The target was an acyl carrier protein from Acidiphilium, a member of a family that ferries growing acyl chains between enzymes.

Target sequence: MNADFKILHDIFATELADPTLDLTPDTALADIPGWDSVNLSCVILGVETKFGIVFTPAQMDHLETVADFLTVIESGSKAAS

Its binding site spanned short helices and adjoining loops, mixing nonpolar and acidic side chains. The binder was a nanobody, numbered here sequentially rather than by an antibody scheme.

Starting nanobody: QVQLVESGGGLVQAGGSLRLSCAASRSDSRLYIAGWYRQAPGKQRELVADIFTKGRTKYADSVKGRFTIARDNAKNTAYLQMNSLKPEDTAVYYCNALVSEGRLTPLWGQGTQVTVSS

Co-folded model of the target and the binder:
Amino acid sequence: MNADFKILHDIFATELADPTLDLTPDTALADIPGWDSVNLSCVILGVETKFGIVFTPAQMDHLETVADFLTVIESGSKAAS
Amino acid sequence: QVQLVESGGGLVQAGGSLRLSCAASRSDSRLYIAGWYRQAPGKQRELVADIFTKGRTKYADSVKGRFTIARDNAKNTAYLQMNSLKPEDTAVYYCNALVSEGRLTPLWGQGTQVTVSS
């Protein structure tokens, strides 16, 4: 399992308050149980903090799946300390 | 500093329509993920509609087929078109959005009253 994916999964589980969350990279954000505009905003900000990155407008416009988060992390980041 | 400003609320008869607007207060702001929430007296705030970064939408079951959310990024505005309004839609409607003005900031609007009379 990719270390970045594990960290990302934990961010989702925390912000959605769902420790039983079971995501895969191909999971569509719109299909995640219990997610809404508030908790997705928190996930995005949590990713910026954990990985020390800044989402660009193009990256924001392109977010559809969990894998899209991984693409942003890998293109502009280092592992979260 | 940026704020979200709601407008378009008011009093309307059952069966009527309203269009709510939620605009970022600064012209250099960009509006991402946005949603409308509502709170009736004595109830908890509930999701009404969300619009995602690629324009995908999600609606509460109670409003599906009657309400439509849209976003205009060029105008930094999210809209909620409310058709076939019912008295049970009476609430204060709040917008929430992730807004960029150099960095991403989650914001809430101050709320706009919608009252649907029978």

All structures and binding effects came from calculation, with none tested experimentally. Each variant was built from and compared with the reference, the best design up to that point.

The first variant combined F52W and K58R in CDR2. Phe52 had rested against the target's Ala30 and Trp35, and Lys58 had hydrogen-bonded to the Trp35 backbone. The pair was predicted to be strongly deleterious. Arg58 kept that bond and Trp52 added target Leu29, but the nanobody's Tyr37 and Asp50 lost hydrogen bonds to target Ser37. The larger ring may have displaced its neighbors.

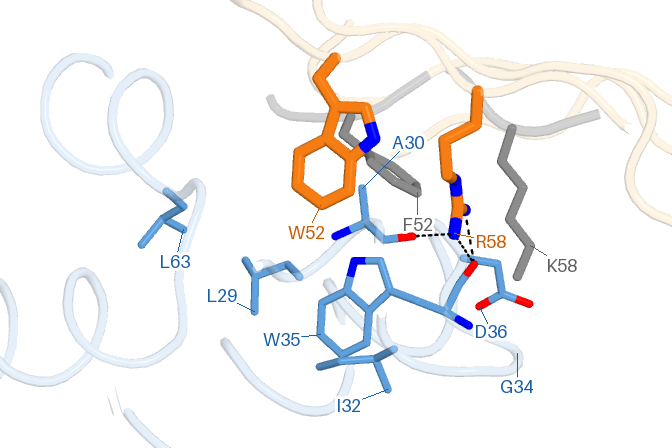
F52W and K58R near target Leu29, Ala30 and Trp35, with old side chains gray, new ones orange and target residues blue. The close-ups each come from a single predicted structure, whose polar contacts are dashed; the discussion ignores those that don't recur across predictions.

R30E and F52E placed acids at CDR1 Arg30, which formed a salt bridge with target Asp61, and at Phe52, beside target Ala30 and Trp35. The predicted effect was deleterious. Glu30 found no lasting partner, and Glu52 touched only target Leu40. Negative charge probably suited neither an acidic neighbor nor a nonpolar patch.

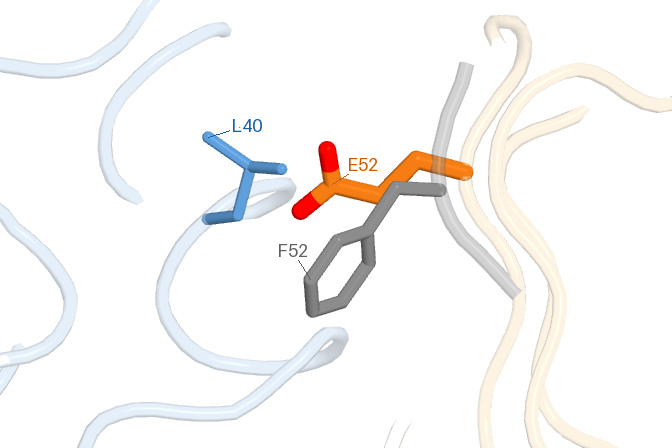
F52E beside target Leu40, with the earlier binder laid onto the new pose.

K54Q and L98K altered Lys54, which lay against target His62 and Glu64, and CDR3 Leu98, which met target Ser41 and Ile44. This variant was predicted to be strongly deleterious. Gln54 shifted to target Asp61, while Lys98 kept leucine's partners and added Met60. Burying a charge among nonpolar groups may have been costly.

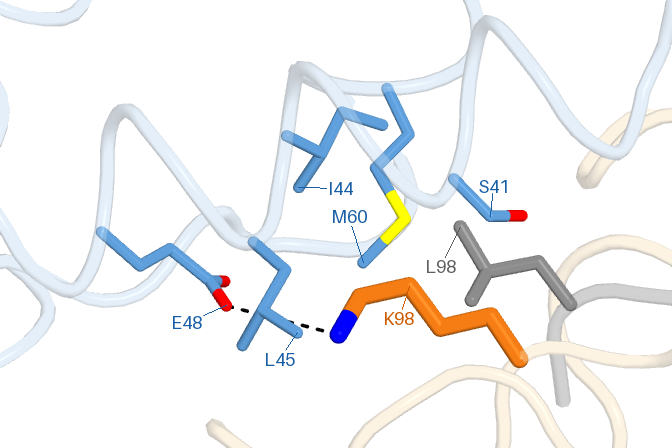
L98K near target Ser41, Ile44 and Met60.

R30E was next paired with Y32D, changing the partner of target Asp61 and the CDR1 ring covering target Met60. The combination was predicted to be deleterious. The salt bridge vanished, although Asp32 still touched Met60. Both acids were plausibly repelled by Asp61.

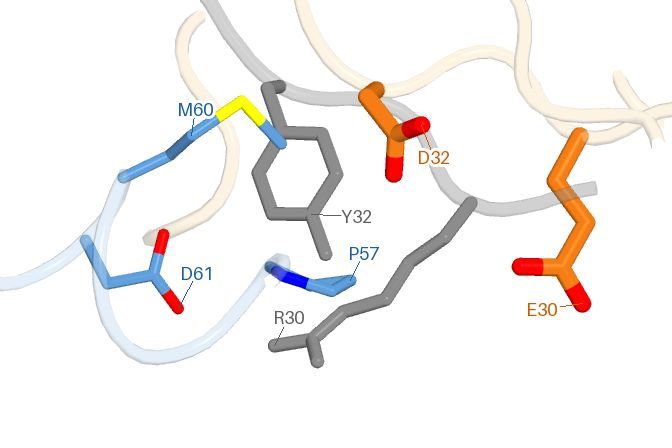
Y32D and R30E near target Pro57, Met60 and Asp61.

Y32Q and N96R replaced Tyr32, on target Met60, and CDR3 Asn96, on target Val38. The prediction was strongly deleterious. No reliable pose emerged, so contacts could not explain the result.

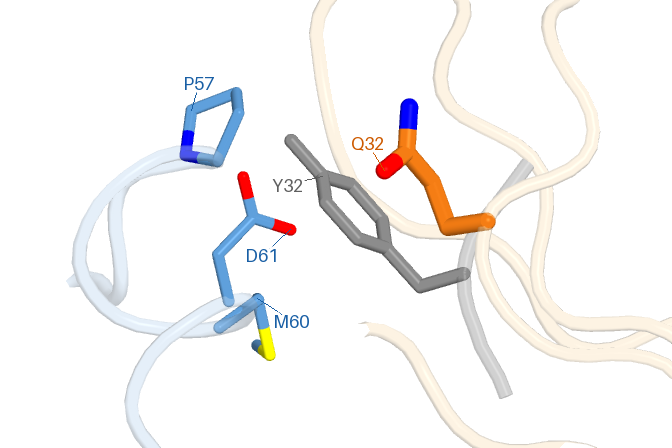
Y32Q with target Pro57, Met60 and Asp61.

F52G removed the ring beside target Ala30 and Trp35, while K54R changed the lysine against target His62 and Glu64. Together they were predicted to be deleterious. Arg54 hydrogen-bonded to target His62 and the Asp61 backbone, but Gly52 made no stable contact. The new bonds apparently could not offset the lost packing.

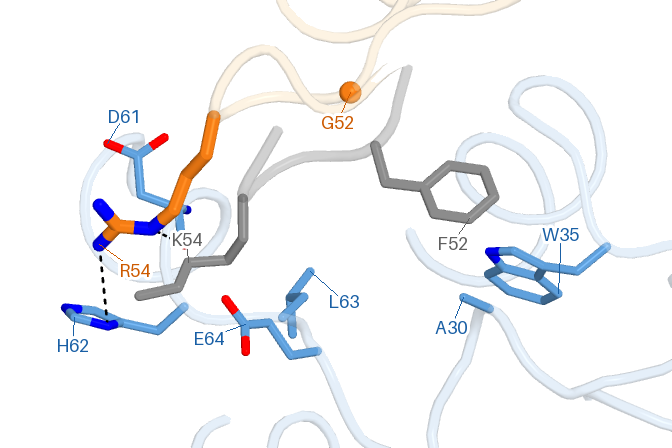
K54R and F52G near target Ala30, Trp35, Asp61 and His62.

G35T enlarged the nanobody's Gly35, which only grazed target Ser37, and F52I replaced the ring on target Ala30 and Trp35. These mutations were predicted to be strongly deleterious. The complex could not be modelled with confidence, leaving the cause unresolved.

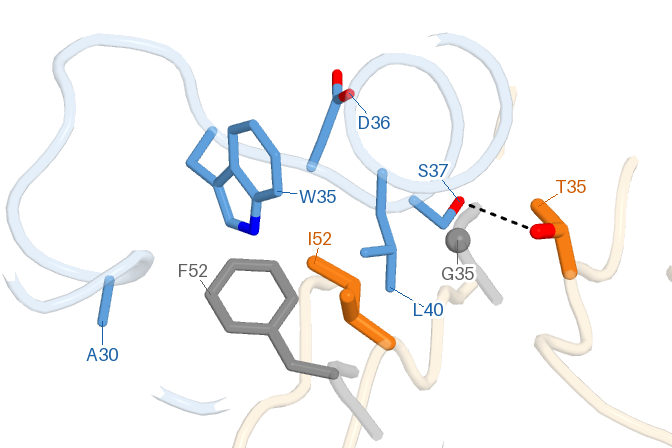
F52I and G35T near target Ala30, Trp35 and Ser37.

S100Y changed a CDR3 serine with no stable target contact. It was predicted to be neutral, and the reference stood. Tyr100 reached target Pro57, the nanobody's Tyr32 bonded to the Pro57 backbone, and its Leu104 met target Phe55. Phe52 lost target Ala30, perhaps cancelling these gains.

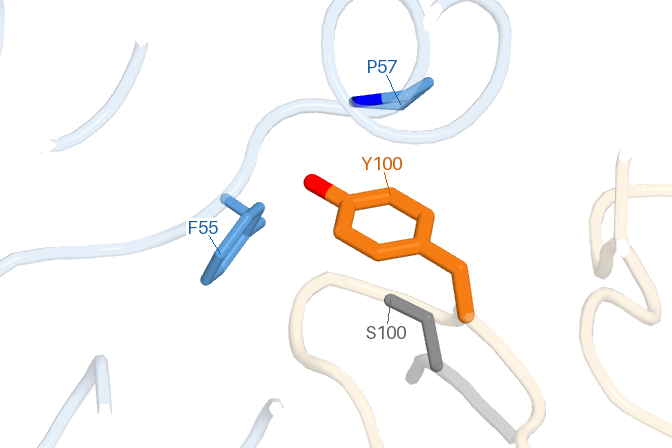
S100Y near target Phe55 and Pro57.

N96Q lengthened the side chain on target Val38, and L98V shortened the one on target Ser41 and Ile44. A strongly deleterious effect was predicted. The pose was too uncertain to reveal why.

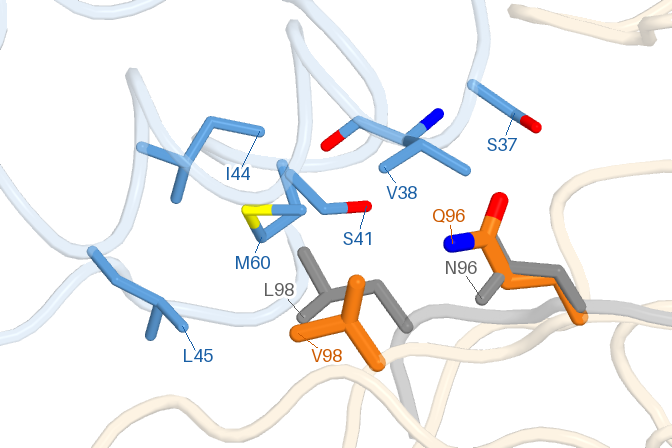
L98V and N96Q laid onto the earlier pose, near target Val38, Ser41 and Ile44.

F52L exchanged the ring on target Ala30 and Trp35 for an aliphatic side chain. It was predicted to be beneficial and became the reference. Leu52 kept both partners and added target Leu29 and Leu40, while the nanobody's Asp50 and Lys58 settled against Trp35. Leucine's size and shape probably fitted this nonpolar patch better than a rigid ring.

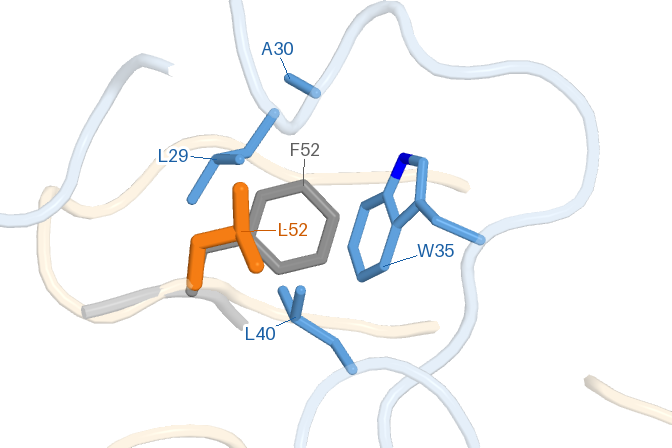
F52L among target Leu29, Ala30, Trp35 and Leu40.

R30M and L98Y altered the arginine paired with target Asp61 and the leucine on target Ser41 and Ile44. The variant was predicted to be strongly deleterious. Met30 made no lasting contact, Tyr98 added target Met60, and Leu52 slipped off target Leu29. The lost salt bridge or tyrosine's bulk could have been responsible.

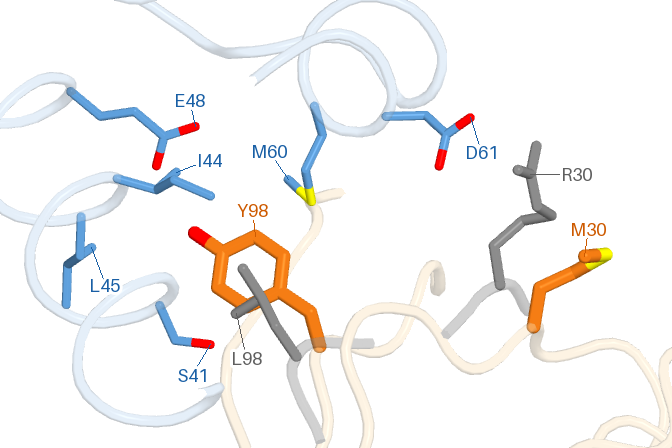
L98Y and R30M near target Ser41, Ile44, Met60 and Asp61.

S100Y returned with P106N in CDR3. Ser100 still lacked a partner, and Pro106 lay on target Leu45. The pair was predicted to be beneficial, and both mutations were carried forward. Tyr100 again met target Pro57, Asn106 hydrogen-bonded to target Ser41, and Leu98 gained target Leu45. Tyrosine's earlier neutrality hinted at a role for Asn106, although the reference had since changed.

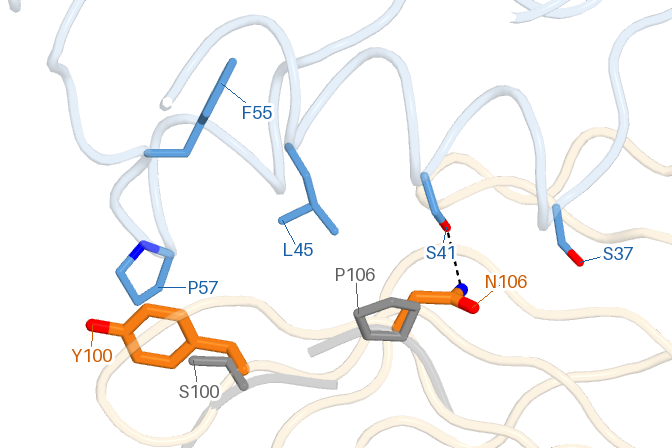
P106N and S100Y near target Ser41, Leu45 and Pro57.

D50A and N106F replaced polar side chains. CDR2 Asp50 had touched target Trp35 and Asp36 and hydrogen-bonded to Ser37, while Asn106 had bonded to target Ser41. The combination was predicted to be beneficial and became the reference. Ala50 retained only Trp35, Phe106 covered target Val38 and Ser41, and framework Tyr37 switched its hydrogen bonding from target Ser37 to Asp36. Removing an acid beside Asp36 and burying more nonpolar surface may both have helped.

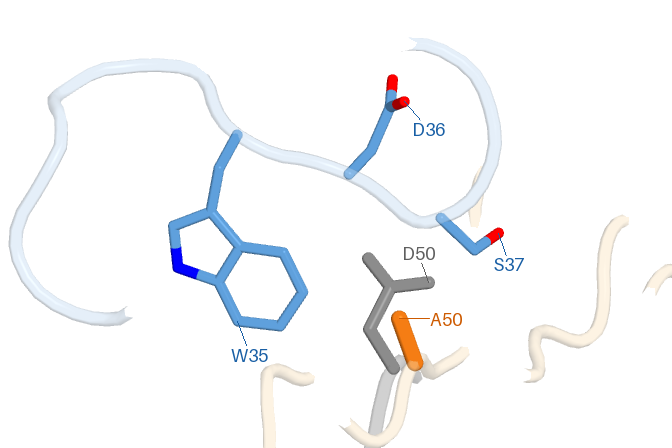
D50A beside target Trp35, Asp36 and Ser37.

I33F enlarged the CDR1 residue on target Ser37 and Leu40, while Y100S removed the ring on target Pro57. This was predicted to be strongly deleterious. Phe33 left Ser37 and reached target Ile44 and Met60, Ser100 lost contact, and Ala50 and Leu52 lost target Trp35 and Leu29, respectively. Since Ser100 had been tolerated earlier, crowding by Phe33 was a plausible, though unproven, cause.

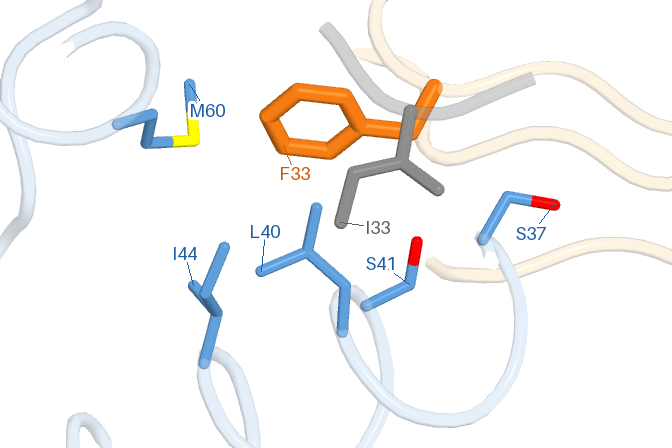
I33F near target Ser37, Leu40, Ile44 and Met60.

R30I and R56W replaced Arg30, by now only brushing target Pro57 and Asp61, and CDR2 Arg56, which touched target Ala30 and formed a salt bridge with Asp31. The predicted effect was neutral, and neither was kept. Ile30 had no partner, and Trp56 retained only Ala30, suggesting that neither charge was essential in this background.

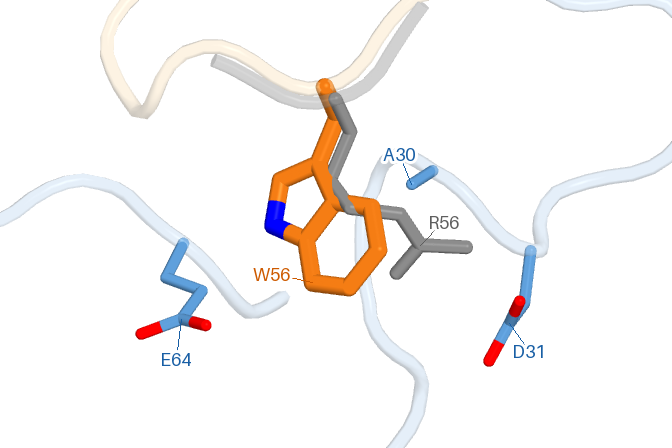
R56W near target Ala30, Asp31 and Glu64.

Y32N and R56L changed Tyr32, which bonded to the target's Pro57 backbone and lay on Met60 and Asp61, and Arg56, the partner of target Ala30 and Asp31. The variant was predicted to be deleterious. Asn32 kept only Met60, and Leu56 only Ala30. Because the Asp31 salt bridge had just appeared dispensable, losing tyrosine seemed the likelier cause.

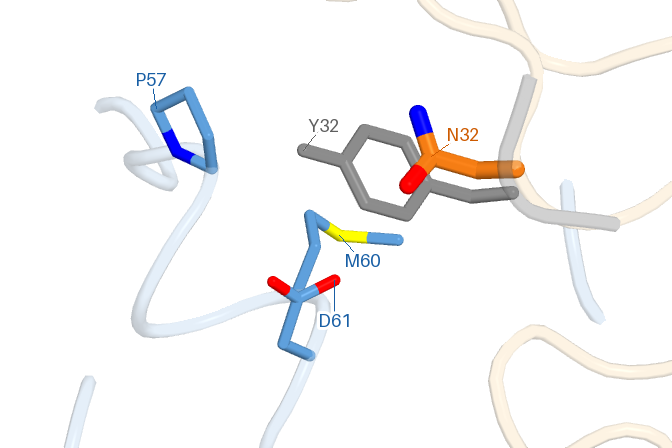
Y32N near target Pro57, Met60 and Asp61.

The best design therefore carried D50A, F52L, S100Y and P106F. It had a confidently modelled interface and was predicted to be a large improvement over the start.

Final nanobody: QVQLVESGGGLVQAGGSLRLSCAASRSDSRLYIAGWYRQAPGKQRELVAAILTKGRTKYADSVKGRFTIARDNAKNTAYLQMNSLKPEDTAVYYCNALVYEGRLTFLWGQGTQVTVSS

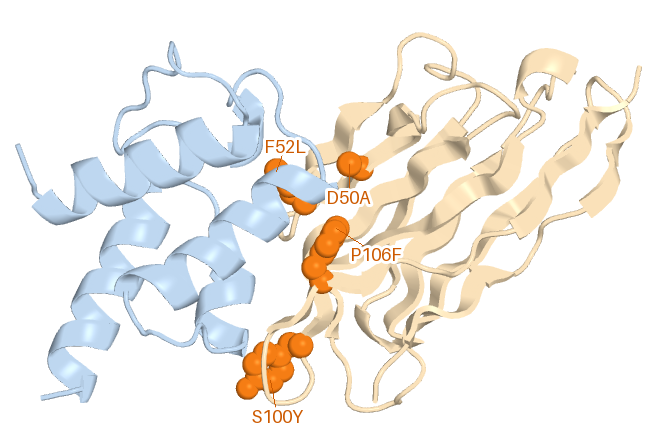
The final complex, with the target pale blue, the nanobody pale orange and side chains differing from the start as orange spheres.

For this target, the predictions favored well-fitted nonpolar side chains. The clearest case, isolated by a single mutation, was leucine at nanobody position 52, against target Leu29, Ala30, Trp35 and Leu40. Paired mutations supported a small, uncharged Ala50 beside target Trp35, Phe106 over target Val38 and Ser41, and, less clearly, Tyr100 on target Pro57. They also favored keeping Tyr32 on target Met60, Ile33 on target Leu40, Asn96 by target Ser37, and Leu98 along the helix bearing target Ser41, Ile44 and Leu45. The predictions argued against acids at positions 30, 32 and 52, lysine at 98, and larger rings at 33, 52 or 98, although each of these was tried only alongside another mutation.